Mutating a helical minibinder against a bacterial putative nucleotidyltransferase

The binder covered a surface of this putative nucleotidyltransferase that ran from a loop, along a helix bearing hydrophobic and acidic side chains, to a polar, arginine-rich stretch.

Target sequence: MKASEALDLHREEIRRIILANKAENPRVFGSVATGLDDEDSDLDILLDPTDGMDLFDLNGLANDLEELLHVSVDVITERSIRPRFRDSILSSTRPL

Starting binder, 92 residues: MEKLKEFLEDLDENIEDYVEGGVEKLLKYEEIMGEVYDKVDDEFIERYKRSINALYKRYKKAKDEEEKRRLKVKTVIAFKNFLEEVDKKLSQ

Predicted complex (target, then binder):
């Protein structure tokens, strides 16, 4: 199953898990956001942490989403975006 | 790189803050990871992620708070070891 298909099937539950892990404003980027994903593509999520979120919440969120979706999930904040890709990623995100 | 060495000094001096840390330490972690992602290959990063994921799964199963805290410490140490290995690679 492609990451885009897993996202469509589980969108509401993904939002609930993200909120429960102290994050907000979830957006997809990468191949899922452009519609070019295949069965080997990651689900790439960009989000904003809220007060109280720590690195264990972030790692736990990625793990919990991978268990739900059975696809590889990468979860980042704006602070970890590679500088040369920052404008491209931020301009091409799609709301989760 | 200079930012990585500075971060490792902060991490080593302030391990407990990273274990108990909130969003401030998360953002410092995210900033250094942004610098590192472009400088090492994907296999190296995936090995680190597998280590962190395995520790998180043990953390989820832990029943007492002392064991949970020990697993958080191990996770921060795994992160430190990963960055030290990156620093060695970049210093060659």
């Amino acid at each position: 199953m492609k990451a885009s298909e897993a996202l469509d099937l589980h969108r509401e539950e993904i939002r609930r898990i993200i909120l429960a892990n102290k994050a907000e404003n979830p957006r997809v980027f990468g191949s899922v956001a452009t519609g070019l994903d295949d069965e080997d593509s990651d689900l790439d999520i960009l989000l904003d942490p809220t007060d109280g979120m720590d690195l264990f919440d972030l790692n736990g969120l990625a793990n919990d989403l991978e268990e739900l979706l059975h696809v590889s999930v990468d979860v980042i904040t704006e602070r970890s975006i590679r500088p040369r890709f920052r404008d491209s990623i931020l301009s091409s995100t799609r709301p989760l | 790189m200079e930012k990585l060495k500075e971060f490792l000094e902060d991490l080593d001096e302030n391990i407990e803050d990273y274990v108990e840390g909130g969003v401030e330490k998360l953002l410092k972690y995210e900033e250094i990871m942004g610098e590192v992602y472009d400088k090492v290959d994907d296999e190296f990063i995936e090995r680190y992620k597998r280590s962190i994921n395995a520790l998180y799964k043990r953390y989820k199963k832990a029943k007492d708070e002392e064991e949970k805290r020990r697993l958080k410490v191990k996770t921060v140490i795994a992160f430190k070891n990963f960055l030290e290995e990156v620093d060695k690679k970049l210093s060659q």

Nothing was measured: the structures were computed, and every statement about binding rests on a prediction of interface quality. Each variant was compared with the parent sequence, meaning the best design up to that point. Mutations always refer to the binder.

The first variant combined Y29F, K57R, Y59W and K72R. Binder Y29 had grazed target L58 and N59, K57 had grazed target N63 and E67, Y59 had no lasting contact, and K72 lay against target F56. Predicted binding was stronger, and this became the parent sequence. Binder F29 and F79 now met target L55, while R72 stayed on target F56 and added a salt bridge to D54. Better burial and charge pairing may both have contributed.

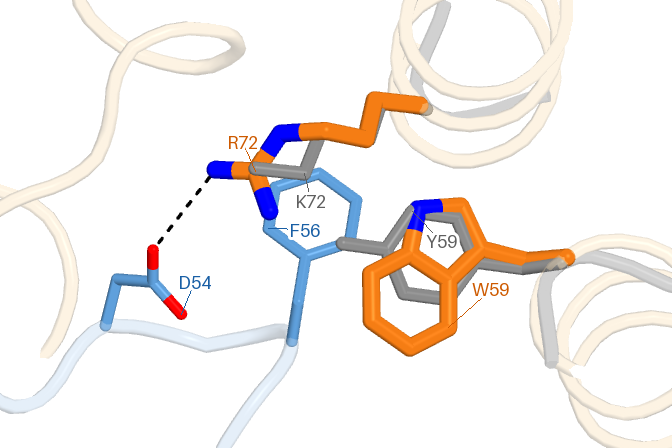
K72R and Y59W near target D54 and F56, with old side chains gray, new ones orange and target residues blue. Only one of the repeated predictions is pictured each time, with dashes for its possible hydrogen bonds; the text counts only contacts that most of the models share.

Next came K25I, E30K, Y37F and V76I. Binder E30 had hydrogen-bonded to target T77 and S80 beside R79, Y37 rested on target R82, V76 on target F56, and K25 had no steady partner. Predicted binding was far weaker, with no reliable placement of the binder. A lysine near target R79 may have been repelled, though the other mutations could share the blame.

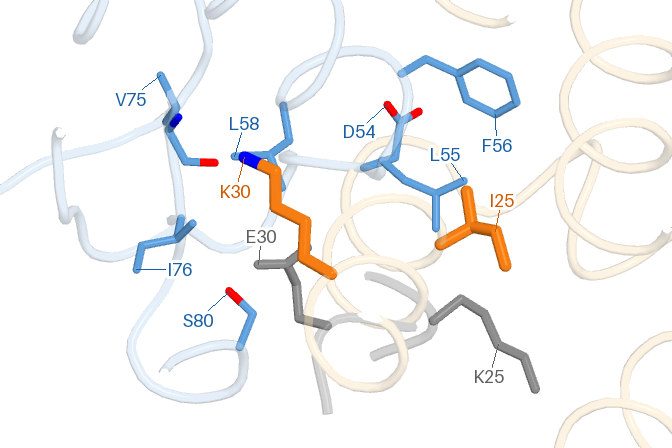
E30K and K25I, overlaid on the parent pose, with target residues including L58, I76 and S80.

L26M, Y37Q and K60L altered three separate contacts. Binder L26 had nestled among target P49, M53, D54, L55 and L58, Y37 lay on target R82, and K60 paired with target D64 and E67. The set was predicted to be very harmful and gave no trustworthy complex. Lost packing or lost charge pairing could account for this.

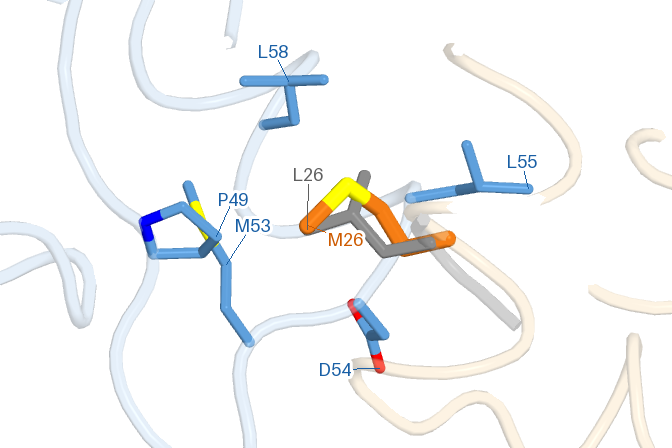
L26M with target P49, M53, D54, L55 and L58.

In the variant with E30Q, E31Q and I52T, binder E30 had been bonded to target T77 and S80, E31 had brushed target R79, and I52 had leaned on target N59. Binding was predicted to be weaker. Q30 preserved the hydrogen bonds and Q31 met target R79, but T52 lost contact. Removing negative charge near an arginine, or shrinking the isoleucine, was a plausible cost.

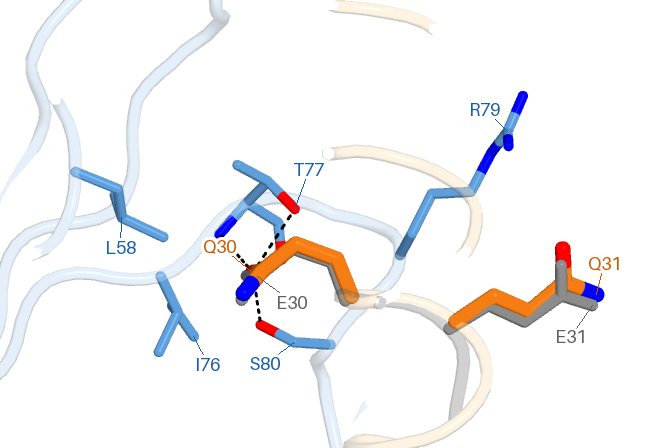
E30Q and E31Q near target T77, R79 and S80.

E30K was then joined by I52L and F79M. The original side chains had engaged target T77 and S80, target N59 and target L55, respectively. Predicted binding weakened sharply, and no dependable pose emerged. The other two mutations kept their hydrophobic character, making the charge reversal the likelier cause.

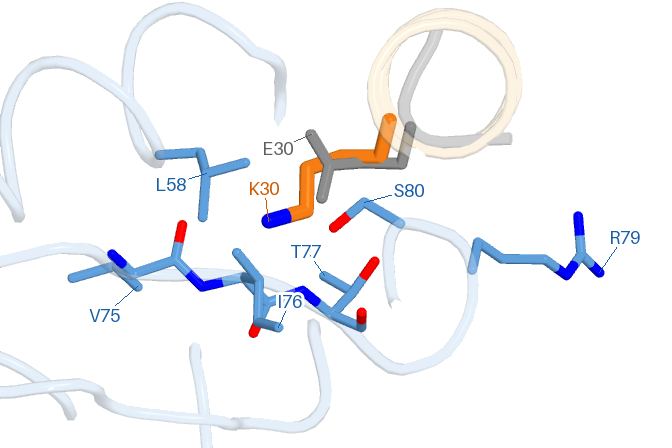
E30K, superimposed on the parent pose, with target L58, T77, R79 and S80.

Another variant carried E30K, E31D, D42Q and Y56M. Binder E30 and E31 had sat by target R79, D42 formed a salt bridge with target R82, and Y56 lay along target G60, N63 and D64. This was predicted to be highly harmful, and the binder could not be placed with confidence. Its face toward the target arginines had become less acidic, which probably mattered.

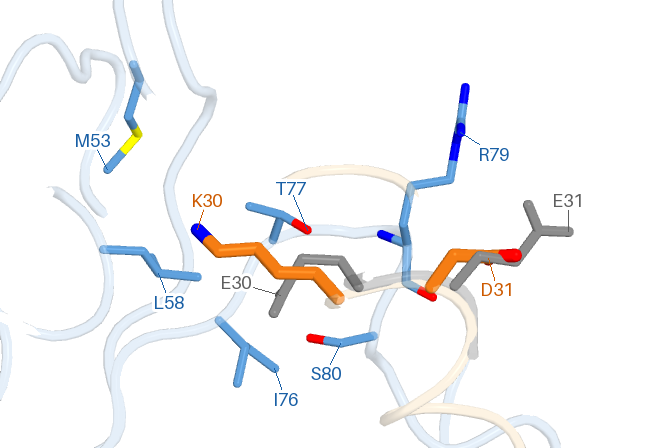
E30K and E31D, overlaid on the parent pose, near target T77, R79 and S80.

V23T, T75S and F79N followed. Binder V23 had touched target P49 and shared a backbone hydrogen bond with M53, while T75 rested on target F56 and F79 on target L55. Predicted binding was stronger, and all three were carried into the new parent sequence. T23 kept the valine's contacts and added a hydrogen bond to the target M53 backbone. S75 still met target F56, although N79 only skimmed L55. Threonine offers a hydroxyl on a valine-like shape, which may suit this exposed loop backbone, but its effect was not isolated.

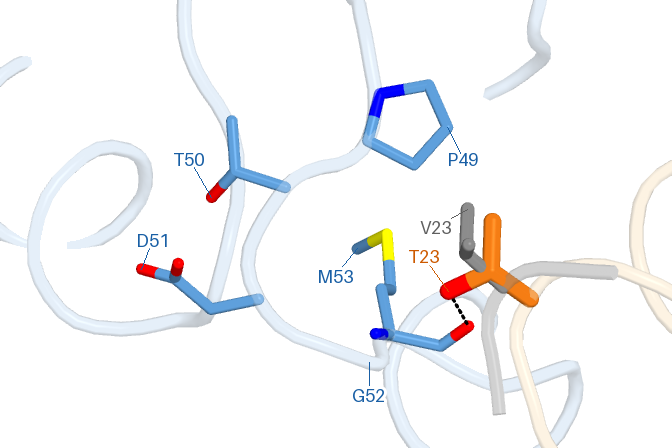
V23T beside target P49, G52 and M53.

The next mutations were E30N, E35R, D38S and R72K. Binder E30 had bonded to target T77 and S80, E35 had grazed target P83, and D38 and R72 formed salt bridges with target R82 and D54, respectively. Much weaker binding was predicted. N30 lost the bond to the target T77 backbone, R35 found no partner, S38 made a neutral hydrogen bond to target R82, and K72 left target D54. Poorer charge matching was a likely explanation.

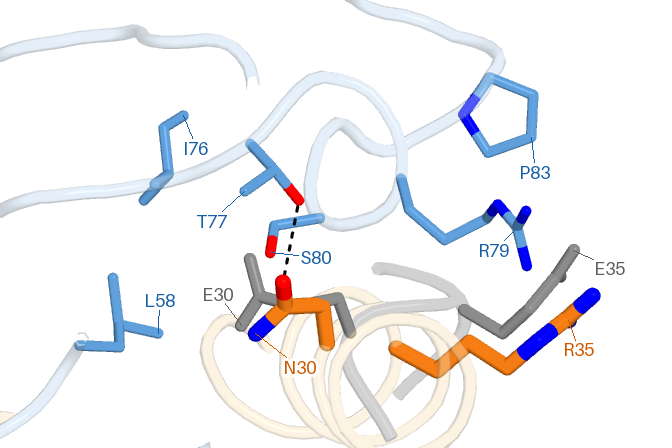
E30N and E35R with target T77, R79, S80 and P83.

D17E was tested alone, at a position in the binder's first helix with no steady target contact. It was predicted to be harmless, leaving binding about the same, and was not kept. E17 likewise made no contact and retained the charge.

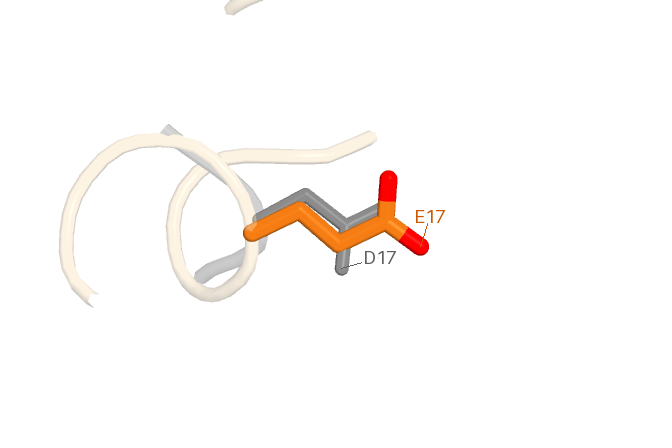
D17E, with no target residue close enough to be drawn.

G22N, E30A and R72M came together. Binder G22 had lightly touched target G52, M53 and D54, E30 bonded to target T77 and S80, and R72 paired with target D54. Predicted binding was far weaker. A30 could not make the side-chain hydrogen bonds, and M72 touched target D54 and F56 without a salt bridge. N22 had no steady contact and neighboring T23 let go of the target loop, so polar anchoring seemed to have suffered at several places.

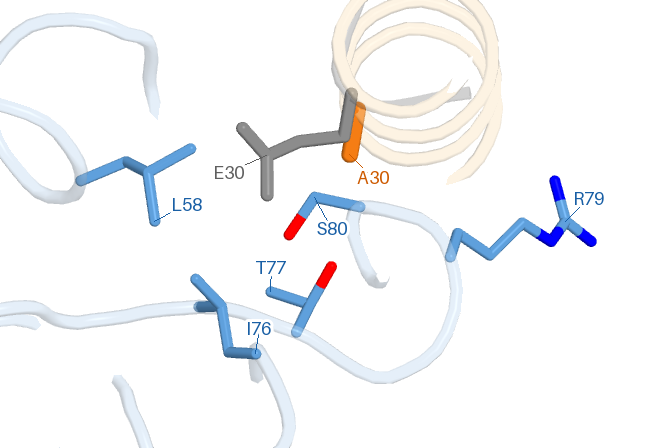
E30A near target T77, R79 and S80.

The single mutation K60R replaced a lysine that lay on target G60 and formed a salt bridge with D64. It was predicted to be helpful and entered the parent sequence. R60 kept those contacts and added hydrogen bonds to target N21 and the G60 backbone. Here the gain belonged to one mutation, probably because arginine's broad guanidinium group can donate hydrogen bonds in several directions while keeping its charge.

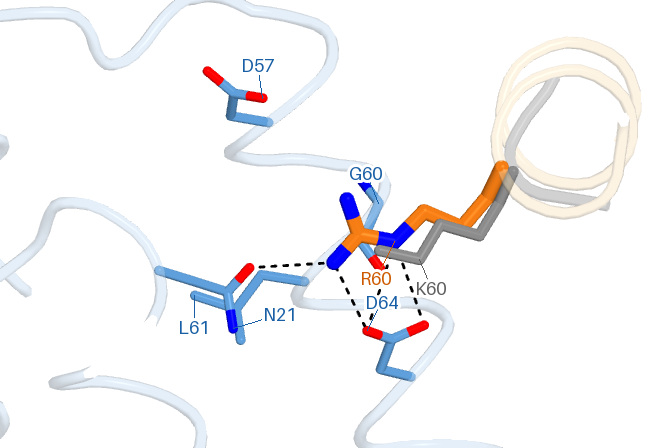
K60R with target N21, G60 and D64.

A further variant held G22S, Y56W, W59Y and R60K. Binder G22 had skimmed target M53 and D54, Y56 covered target L55, F56 and N59, W59 touched target F56, and R60 engaged target N21, G60 and D64. Predicted binding was weaker. W56 left target L55, Y59 lost target F56, and K60 paired with target D64 and E67 but lacked arginine's extra hydrogen bonds. Undoing K60R probably explained part of the decline.

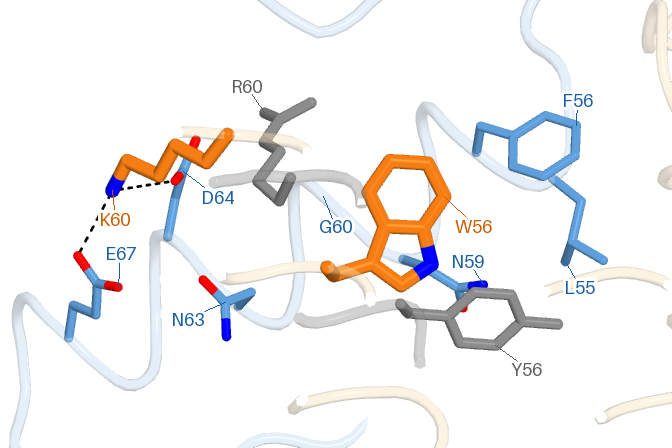
Y56W and R60K along target L55, F56, N59, G60 and D64.

With L27F, E30Q, R60F and S75V, the residues replaced had contacted target R79, target T77 and S80, target N21, G60 and D64, and target F56, respectively. The combination was predicted to be harmful. F27 additionally reached target P49, V75 stayed on target F56, and F60 spread along the target helix. However, F60 could form no salt bridge, and Q30 lost the hydrogen bonds to target S80 and the T77 backbone. Added packing apparently did not repay the polar losses.

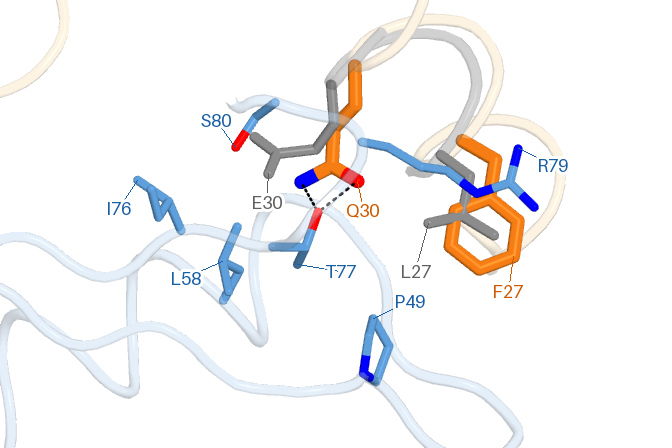
E30Q and L27F near target P49, T77, R79 and S80.

F7L, D10E and D17E all lay in the binder's first helix, where none of the original residues had a steady target contact. Predicted binding was much weaker. The replacements made no contact either, and small shifts elsewhere did not explain the result. Since D17E alone had been predicted to be harmless, F7L or D10E may have disturbed the binder's own structure.

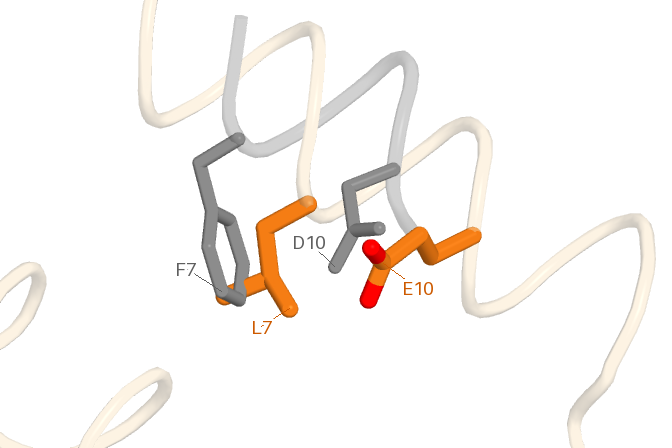
F7L and D10E, with no target residue within drawing range.

Then L26F, F29L, D38F and R72K were combined. Binder L26 had fitted among target P49, M53, D54 and L55, F29 touched target L55, and D38 and R72 paired with target R84 and D54, respectively. They were predicted to be strongly harmful. F26 retained its neighbors and K72 its salt bridge, but L29 only brushed target L55 and F38 lost the pairing with target R84. Binder T23 also lost its backbone pairing with target M53, perhaps displaced by the bulkier F26.

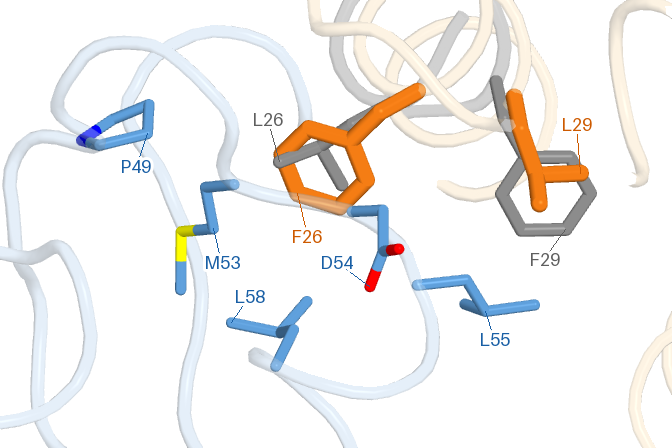
L26F and F29L with target P49, M53, L55 and L58.

Y37A, D42P, R57K and R60K changed binder Y37 and D42, both on target R82, R57, on target N63, and R60, bonded to target N21, G60 and D64. Far weaker binding was predicted, with no credible docked structure. Besides undoing K60R, the variant removed side chains that held target R82, and proline may have distorted the binder's third helix.

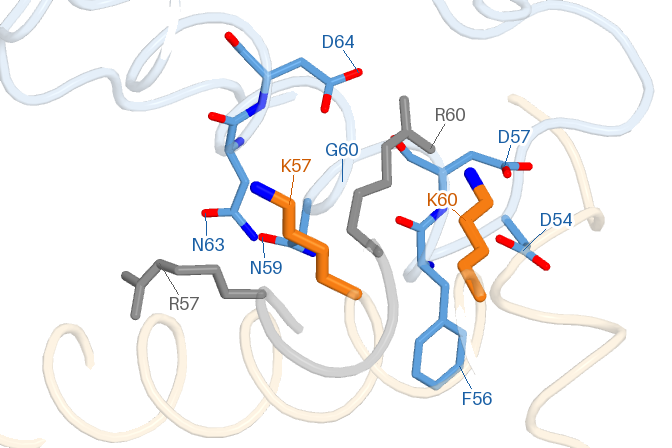
R60K and R57K, superimposed on the parent pose, with target G60, N63 and D64.

T23F, G34M, D38M and R57H were also tried. Binder T23 had bonded to target M53, G34 sat lightly against the target stretch from R79 to P83, D38 paired with target R84, and R57 touched target N63. Predicted binding fell steeply, and the binder's position was unresolved. Large side chains at 23 and 34 may have lacked room where the chains approached closely.

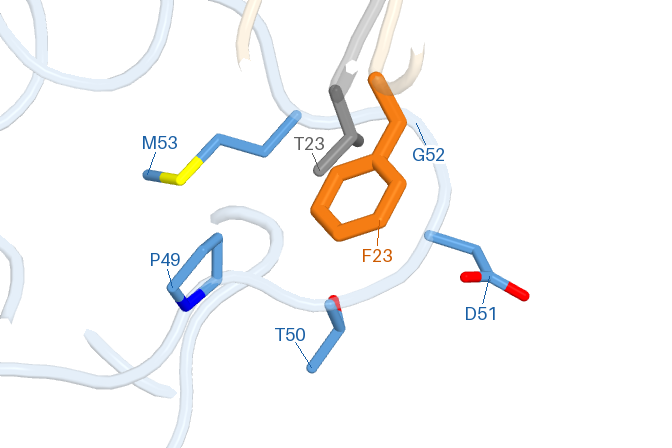
T23F with target P49, G52 and M53.

V76A trimmed a binder valine that only grazed target F56. Predicted binding was essentially unchanged, and the parent sequence was retained. A76 had no steady contact, suggesting that the valine had contributed little.

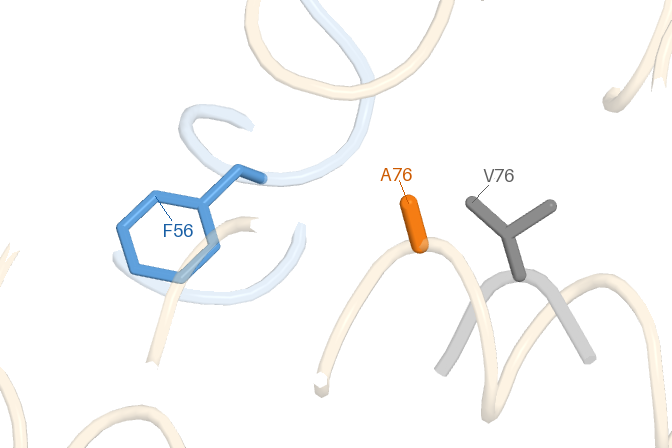
V76A beside target F56.

In the variant with D10E, Y37A, E43S and N79H, binder D10 and E43 had lacked steady partners, Y37 lay on target R82, and N79 skimmed target L55. The mutations were predicted to be very harmful. A37 still touched target R82 and H79 settled against target L55, while binder Y56 left target L55 and R60 lost its bond to the target G60 backbone. Loss of the tyrosine ring may have mattered, but D10E had also appeared in an earlier variant with much weaker predicted binding.

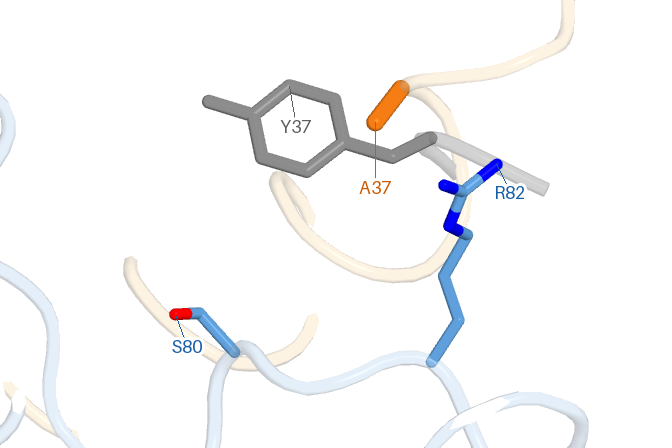
Y37A near target S80 and R82.

The best design overall was the parent sequence established by K60R, which also carried V23T, Y29F, K57R, Y59W, K72R, T75S and F79N. Its modelled interface was confident, and its predicted binding was far stronger than that of the starting binder.

Final sequence: MEKLKEFLEDLDENIEDYVEGGTEKLLKFEEIMGEVYDKVDDEFIERYKRSINALYRRWRKAKDEEEKRRLRVKSVIANKNFLEEVDKKLSQ

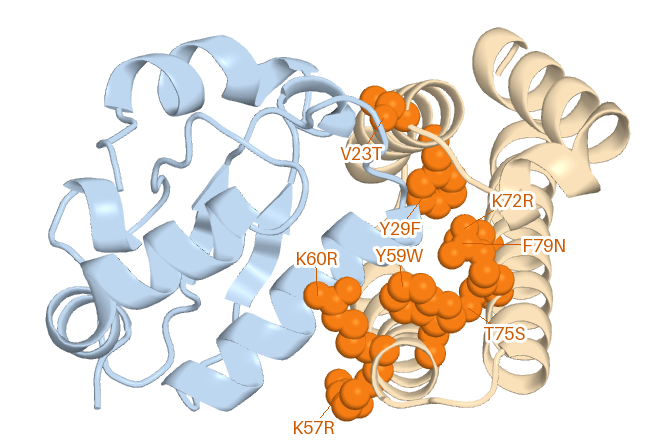
The final complex, with the target pale blue, the binder pale orange and side chains that differ from the start as orange spheres.

The predictions favored a binder with a hydrophobic center and matched charges on either side. In the center, binder L26 and F29 covered target L55, while Y56, W59, R72 and S75 surrounded target F56. At the adjoining target loop, a compact threonine at binder position 23 bonded to the backbone. Along the target's acidic helix, the predictions favored basic residues: R72 near target D54, K61 near target E67 and, on the clearest evidence, R60 reaching target N21, G60 and D64.

The target's arginine-rich stretch was best matched by acids. Binder E30 bonded to target T77 and S80, and E31, D38 and D42 paired with target R79, R84 and R82, with Y37 also resting on R82. Every variant that replaced E30 or Y37 had weaker predicted binding, although neither was changed alone. With the same caution, the predictions argued against positive charge at binder position 30, bulk at 23 and 34, trading salt bridges for hydrophobic contacts, and assuming that residues away from the interface were free to change.